The target is a bacterial plasmid stabilization system protein.

Target sequence: MERNEKVYQVIIASDANERMYDHFEFLARVSVNAANMLLDGLLKDIRNLRTDPFRYPVYNRPYLPVGKYHYILLNKRYRIVYQIIGNQVFVDDIQDCRQDDDKSILNK

Starting nanobody, numbered sequentially along the chain: DVQLVESGGGLVQAGGSLRLSCAASGFTQSRYVMYWGRQAPGKGREWVSGISPGNGSTAYASSVKGRFTISRDNAKNTLYLQMNNLKPEDTALYYCARAPFGDDIGSLELVDHWGQGTQVTVSS

Backbone model:
């Protein structure tokens, strides 16, 4: 008996990679250990999107299409925002919830 | 547009050396994990070496450790693989690839772009 779990290709957008780098660098000025733990947690969550990416909540904002985006909340502070298109998961933003609601890449 | 263009391959006798280059455009390669991989005829892709962003931790497959050196020139946005003491089993299409900041440099799970590759052929 074969198990057929759908496996998605995860693609991190260039802007999201830049945001991840910026969050790491900002936190590293205070604590390199905390910055490394953040990076490990973000990448673990992103890798887990390869399976069952619909399990996380819909990301709702007034200026976004309903149901298009989902998110993972890490450490009650960082939000990984992504969409699912066919067999692909696009991580479009990585937000610091304290700062980024008005600065979202998606709010353009 | 993101592009990775490899060069520097060729025919070389066993024991010889080659230096491969991977010119990156459309992104800043020093903010990504960068890899060299290879594919021998009829075989799957094999991870060869990786380099992390910033000061650049490096890792190597056991089959090439001590013989190959990965490096980069951030001013030229270019990745290098210095290959010394080449063996016939090193014959393959060599390609560079990128993965996100902070990815495990020993893993190809999150690679999102590959180059077309450059052929290295090592004769006995």
């Amino acid at each position: 008996m074969e198990r057929n779990e759908k496996v998605y290709q995860v693609i991190i957008a260039s802007d999201a990679n830049e945001r991840m780098y910026d969050h790491f660098e900002f936190l590293a000025r205070v604590s390199v250990n905390a910055a490394n733990m953040l990076l490990d947690g973000l990448l673990k969550d992103i890798r887990n999107l390869r399976t069952d990416p619909f399990r996380y909540p819909v990301y709702n904002r007034p200026y976004l299409p309903v149901g298009k985006y989902h998110y993972i909340l890490l450490n009650k502070r960082y939000r990984i925002v992504y969409q699912i298109i066919g067999n692909q998961v696009f991580v479009d933003d990585i937000q610091d919830c304290r700062q980024d609601d008005d600065k979202s890449i998606l709010n353009k | 547009d993101v592009q990775l263009v490899e060069s520097g391959g060729g025919l070389v006798q066993a024991g010889g050396s080659l230096r491969l280059s991977c010119a990156a455009s459309g992104f800043t390669q020093s903010r990504y994990v960068m890899y060299w991989g290879r594919q021998a005829p009829g075989k799957g892709r094999e991870w060869v070496s990786g380099i992390s962003p910033g000061n650049g931790s490096t890792a190597y497959a056991s089959s090439v450790k001590g013989r190959f050196t990965i490096s980069r020139d951030n001013a030229k946005n270019t990745l290098y693989l210095q290959m010394n003491n080449l063996k016939p089993e090193d014959t393959a299409l060599y390609y560079c690839a990128r993965a996100p900041f902070g990815d495990d440099i020993g893993s190809l799970e999150l690679v999102d772009h590959w180059g077309q590759g450059t052929q290295v052929t090592v004769s006995s």

Every structure and every verdict on binding here is computed rather than measured.

The first mutant is Arg31→Ile/Phe101→Tyr, in the binder's CDR1 and CDR3. The starting nanobody has no reliable placement on the target, so neither old residue can be assigned contacts. Compared with the start, the pair is predicted to reduce affinity. The mutant is no easier to place, and we cannot tell whether the lost charge or the added hydroxyl is responsible. The start remains the incumbent, the best design so far.

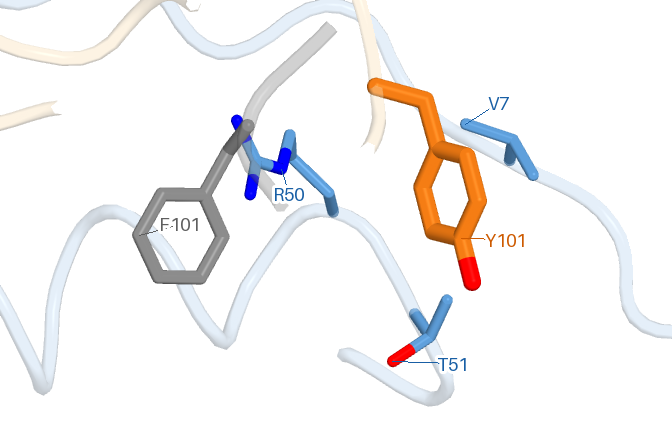
Phe101→Tyr near target Val7, Arg50 and Thr51, with the old binder laid onto the new pose; the old side chain is gray, the new one orange and target residues blue. These views use one predicted model apiece and draw its polar contacts as dashes; a bond that most other predictions lack is treated as absent in the text.

Phe101→Met on its own swaps that ring, whose partners are unknown, for a flexible hydrophobic chain. With it, the binder is expected to hold the target about as firmly. There is now an interpretable pose, in which Met101 makes a backbone hydrogen bond to target Asn17 and lies against Met20, Tyr21, Phe24 and Leu39. That greasy patch seems to accommodate methionine without rewarding it, and the mutation is not kept.

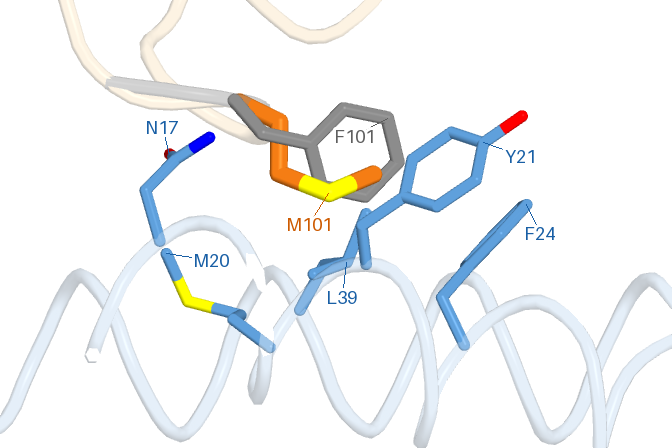
Phe101→Met with target Asn17, Met20, Tyr21, Phe24 and Leu39.

Gly102→Glu/Asp112→Gly adds a carboxylate at one CDR3 position and removes one at another, neither with assignable contacts in the incumbent. As far as predicted binding goes, the pair is detrimental. No trustworthy pose emerges to explain why. Removing one glycine and introducing another could alter the loop's shape, but the two effects cannot be separated.

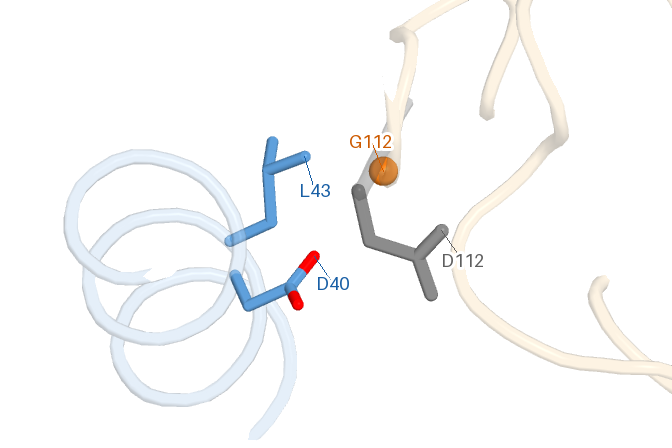
Asp112→Gly near target Asp40 and Leu43, with the old binder superposed on the new pose.

Next comes Tyr32→Val/Asp103→Glu, which shrinks a CDR1 aromatic and lengthens a CDR3 acid, again with no known partners for the old residues. If these are engineered into the binder, the target is expected to find it a looser partner. The placement stays uncertain, so neither mutation can be singled out.

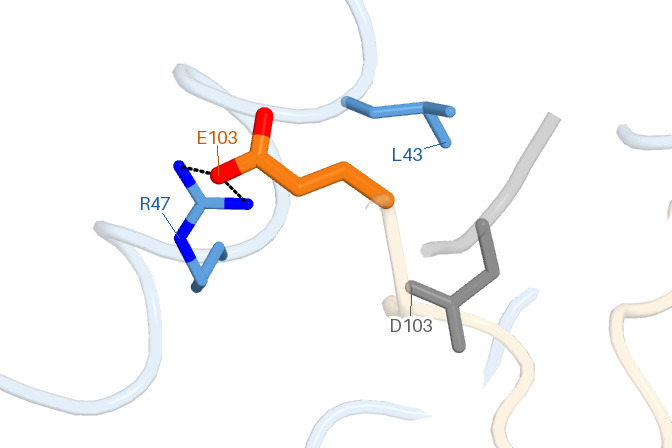
Asp103→Glu beside target Leu43 and Arg47.

Tyr32→Asp changes only the tyrosine, whose surroundings are still undefined. As a result, predicted affinity is lost. The mutant offers no dependable contacts to inspect, though a short, charged side chain is plausibly a poor substitute for the broad surface of an aromatic ring.

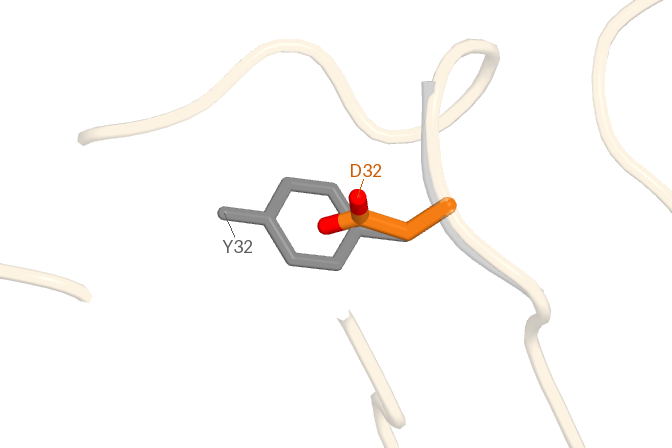
Tyr32→Asp, with the old binder laid onto the new pose and no target residue close enough to draw.

Arg31→Tyr replaces the neighboring arginine, likewise without assigned partners, with a neutral ring. The computed verdict is that it makes the nanobody bind worse, and the pose remains unresolved. Both mutants lacking Arg31 have fallen behind, which suggests that its charge or reach is useful, although only this one tests the position alone.

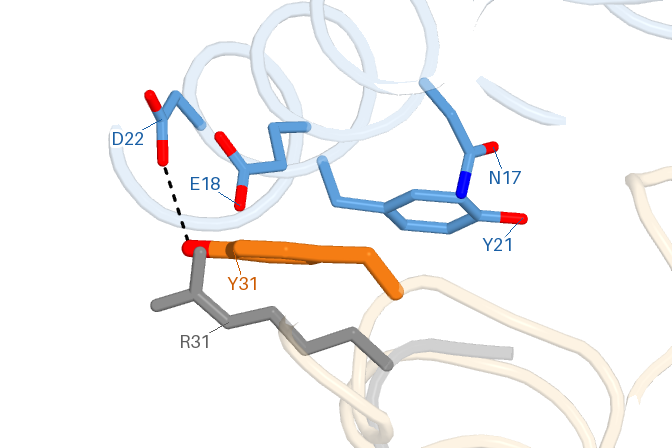
Arg31→Tyr with target Asn17, Glu18, Tyr21 and Asp22.

Asp103→Ala trims a CDR3 acid, its contacts unknown, to a methyl group. Against the incumbent, it is predicted to enhance affinity. The binder now takes up a definite position, with Ala103 just grazing target Leu43. So light a contact hardly explains the gain; more likely it helps to remove a carboxylate that would be costly to desolvate beside a hydrophobic surface. This mutant becomes the incumbent.

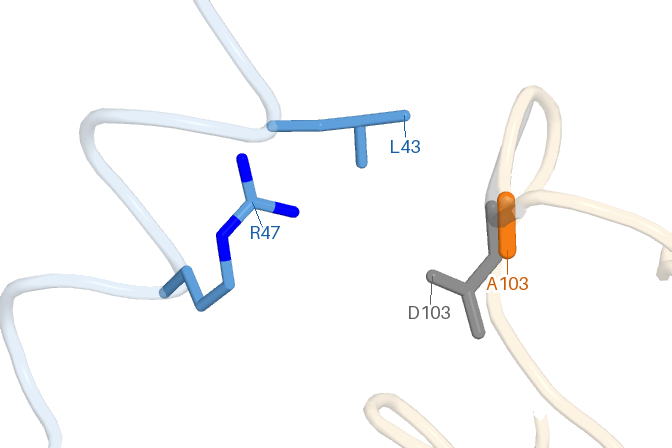
Asp103→Ala beside target Leu43 and Arg47.

On that background, Asn55→Gly removes a CDR2 side chain that has no consistent contact with the target. With it, the binder is modelled as holding the target more firmly. Gly55 makes no lasting contact either, so the interface does not explain the result. Glycine may ease a turn in the loop, but that is conjecture. It is carried forward with Ala103.

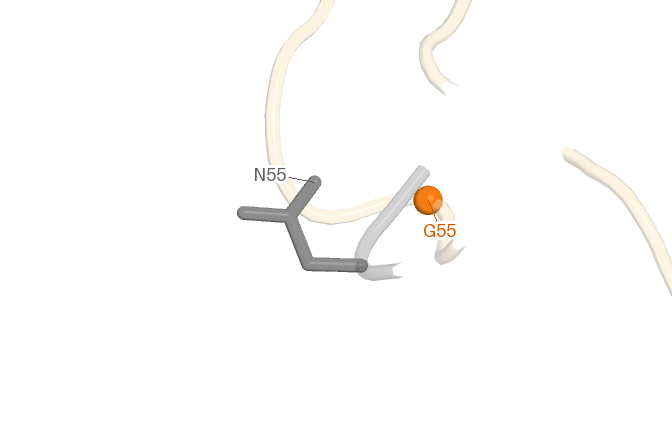
Asn55→Gly, with no target residue near enough to be shown.

Ser107→Asp puts a charge at a CDR3 position where serine has no regular partner on the target. For predicted binding, the mutation is essentially neutral. Asp107 also forms no persistent contact, even with target Arg47 in the vicinity, and presumably stays solvated. The incumbent keeps its serine.

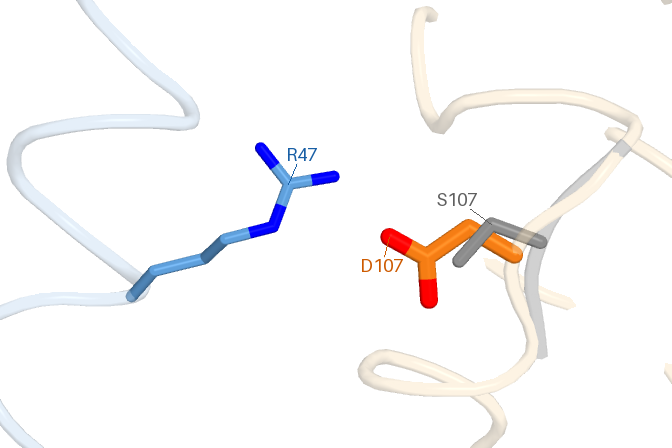
Ser107→Asp and target Arg47.

Pro100→Asp alters a CDR3 residue that rests against target Ile12. With this built in, the target is predicted to find the nanobody a far looser partner. The complex can no longer be placed reliably. Aspartate probably costs twice, by bringing charge to a nonpolar contact and by releasing the backbone restraint that proline supplies.

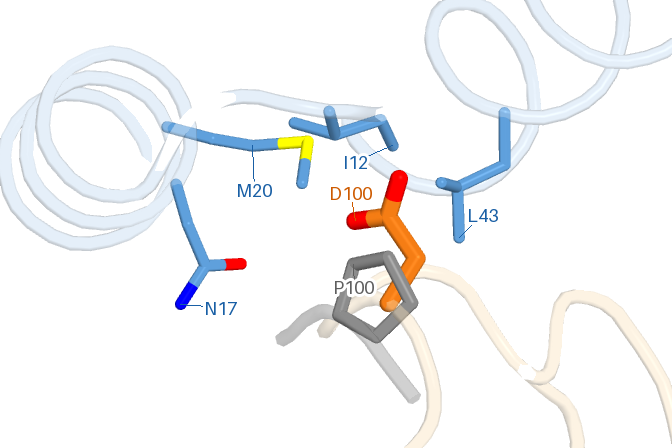
Pro100→Asp laid onto the earlier design's pose, with target Ile12, Asn17, Met20 and Leu43.

Phe101→Ile/Gly102→Ile changes the next two CDR3 residues. In the incumbent, Phe101 hydrogen-bonds through its backbone to target Asn17 and leans on Tyr21, Phe24 and Leu39, while Gly102 only brushes Leu39 and Leu43. As a result of the pair, a great deal of predicted affinity is gained.

Ile101 keeps the phenylalanine's contacts and adds target Met20. Ile102 nestles among target Ile12, Met20, Leu39, Leu42, Leu43 and Ile46, apparently filling a hydrophobic pocket between the helices and a strand that glycine left vacant. Binder Glu109 stops packing against target Arg47, seemingly an affordable loss. Both isoleucines enter the incumbent, though this mutant alone cannot divide the credit.

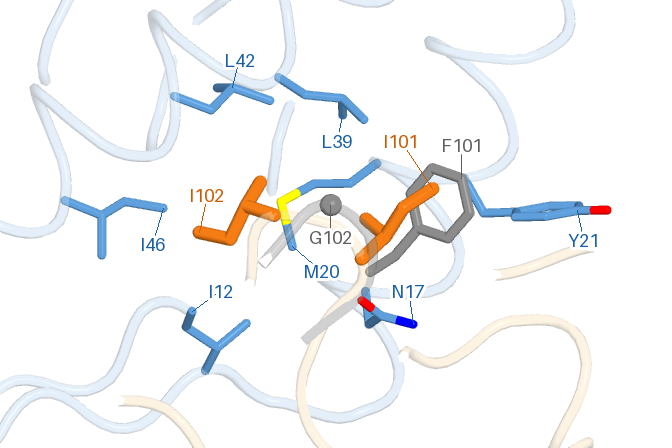
Phe101→Ile/Gly102→Ile among target Ile12, Asn17, Met20, Tyr21, Leu39, Leu42 and Ile46.

Ile102→Gly takes the side chain back out of that pocket while leaving Ile101 in place. By computation, it makes the nanobody bind far worse. Gly102 once more merely skims target Leu39 and Leu43. This isolates a large contribution from Ile102, most likely through burial of nonpolar surface, which Ile101 cannot make up for.

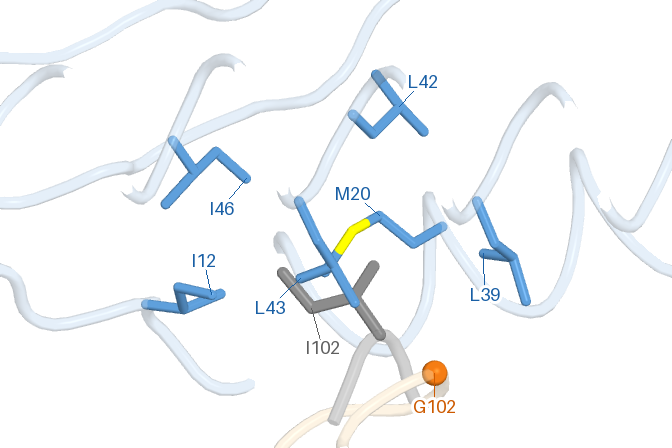
Ile102→Gly with target Ile12, Met20, Leu39, Leu42, Leu43 and Ile46.

Pro100→Ser/Ile101→Arg replaces the proline on target Ile12 and the isoleucine on Met20, Tyr21, Phe24 and Leu39. Compared with the incumbent, the pair is predicted to reduce affinity sharply, and no credible pose survives. Arginine would bring a charge into an oily patch and serine would loosen the loop; either might be enough.

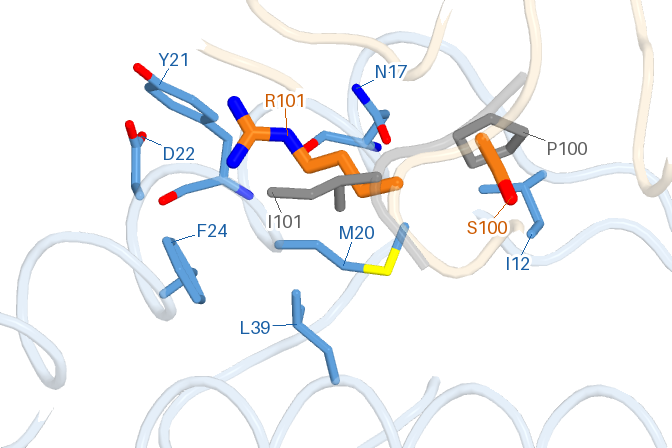
Pro100→Ser/Ile101→Arg overlaid on the earlier pose, with target residues including Ile12, Met20, Tyr21, Phe24 and Leu39.

Pro100→Gly removes the ring that meets target Ile12 without adding a polar side chain. With it, the binder is expected to hold the target much less firmly, and its placement becomes uncertain. Unwelcome charge therefore cannot be the whole story at this position. Every replacement tried loses both proline's packing and its rigidity, which may help present the two isoleucines that follow.

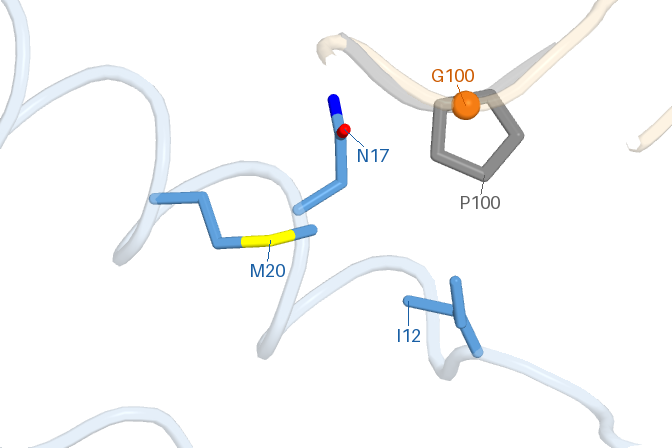
Pro100→Gly on the earlier design's pose, near target Ile12, Asn17 and Met20.

Ile102→Thr keeps a branched side chain in the pocket around target Leu39, Leu42 and Ile46, but shortens it and adds a hydroxyl. In terms of modelled binding, this is strongly detrimental. The mutant has no well-defined pose. Branching alone seems insufficient: threonine would fill less space and bury a polar group among side chains that offer it little hydrogen bonding.

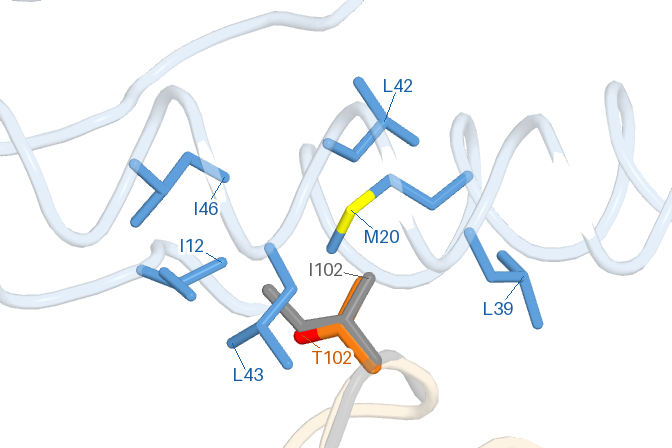
Ile102→Thr set onto the earlier pose, among target Ile12, Met20, Leu39, Leu42, Leu43 and Ile46.

Ser30→Tyr/Arg98→Tyr introduces rings at two peripheral sites, where CDR1 Ser30 lightly touches target Tyr21 and CDR3 Arg98 just reaches Ser14. If both are installed, the target is predicted to find the binder a much looser partner. There is no reliable pose, and such faint original contacts do not explain the drop. Crowding or disturbed loop support is possible, from either mutation.

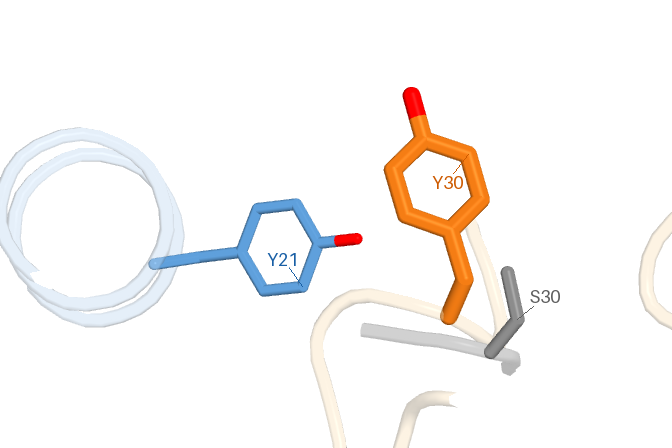
Ser30→Tyr laid onto the earlier pose beside target Tyr21.

Ile102→Ser puts a small hydroxyl-bearing residue where isoleucine spans the pocket from target Ile12 to Leu43. As a result, much of the predicted affinity is lost, along with any clear placement. Together with glycine and threonine, serine supports the inference that this site needs substantial nonpolar bulk.

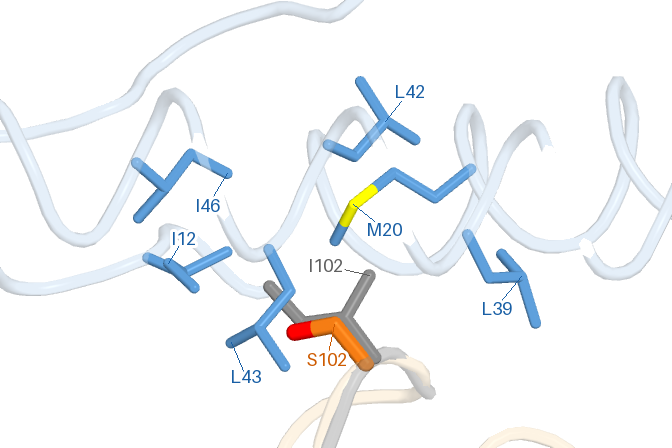
Ile102→Ser superposed on the earlier pose, with target Ile12, Met20, Leu39, Leu42, Leu43 and Ile46.

Tyr32→Glu returns to CDR1, where the incumbent's tyrosine hydrogen-bonds to target Ser14 and lies against Asn17. The prediction is that it makes the nanobody bind far worse. The mutant cannot be positioned with confidence. Glutamate can accept hydrogen bonds but probably cannot replace the ring's packing, a reading that also fits the earlier aspartate and the mutant containing valine.

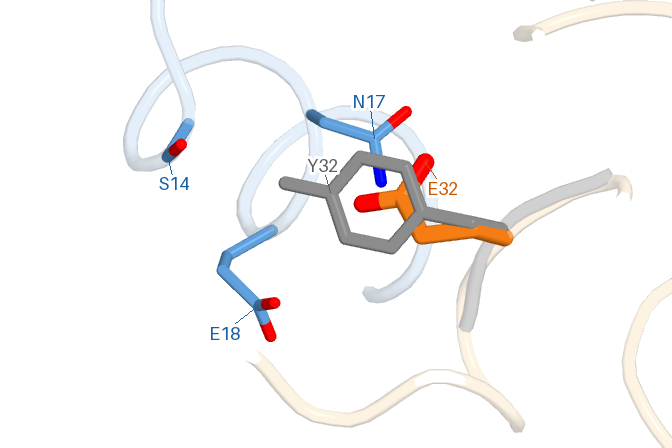
Tyr32→Glu on the earlier design's pose, with target Ser14, Asn17 and Glu18.

Arg98→Gln/Glu109→Trp removes two CDR3 charges. Arg98 has only its glancing contact with target Ser14, while Glu109 forms salt bridges with Arg47 and Arg50. Relative to the incumbent, the pair is predicted to reduce affinity greatly. Gln98 has no stable target contact, Trp109 lies across target Leu43, Arg47 and Arg50, and binder Leu110 gains a contact with Ile12. The added packing may be poor compensation for the salt bridges, but Arg98 could matter too, since both mutants that replace it fare badly.

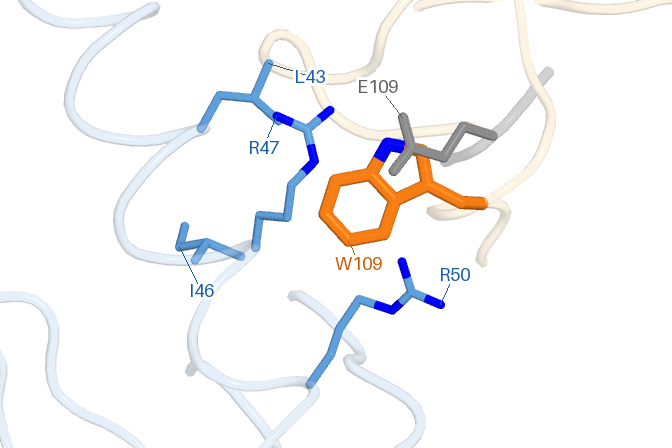
Glu109→Trp with target Leu43, Ile46, Arg47 and Arg50.

The best design overall is Asn55→Gly/Phe101→Ile/Gly102→Ile/Asp103→Ala. It is predicted to bind far better than the start, with moderate confidence in the modelled interface.

Final sequence: DVQLVESGGGLVQAGGSLRLSCAASGFTQSRYVMYWGRQAPGKGREWVSGISPGGGSTAYASSVKGRFTISRDNAKNTLYLQMNNLKPEDTALYYCARAPIIADIGSLELVDHWGQGTQVTVSS

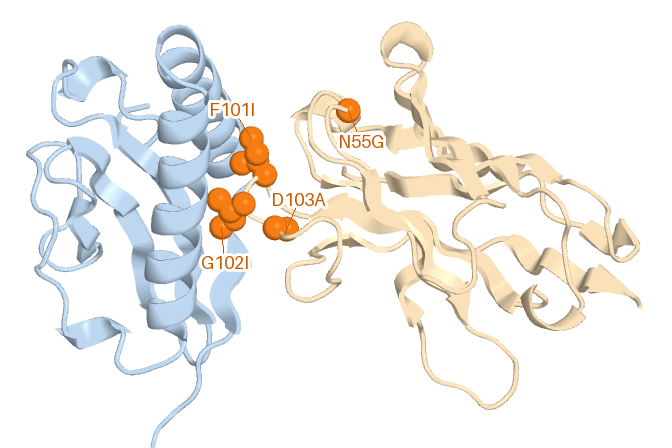
The whole final complex, with the target pale blue, the binder pale orange and side chains that differ from the start as orange spheres.

What the predictions favor against this target is a hydrophobic stretch of CDR3 with polar contacts on either side. Binder position 102 has the clearest requirement, a bulky nonpolar side chain such as isoleucine for the pocket of target Ile12, Met20, Leu39, Leu42, Leu43 and Ile46. Position 100 wants proline against Ile12. Position 101 appears more tolerant, with isoleucine, methionine and phenylalanine all covering Tyr21, Phe24 and Leu39 while the backbone bonds to Asn17. Alanine is preferred to aspartate at 103, and glycine to asparagine at 55, the latter for reasons the contacts do not reveal.

Around that core, the favored design keeps binder Tyr32 on target Ser14 and Asn17, and binder Pro53 on Tyr21. Its charges complement the target's: Arg31 pairs with Glu18 and Asp22, also resting on Tyr21 and making a backbone hydrogen bond to Asn17, while Glu109 pairs with Arg47 and Arg50. The predictions argue against small or polar residues at 102, replacing Pro100, acids at 32 and giving up Arg31. Charge at 101 and changes to Ser30, Arg98 or Glu109 also call for caution, though that evidence comes only from paired mutations.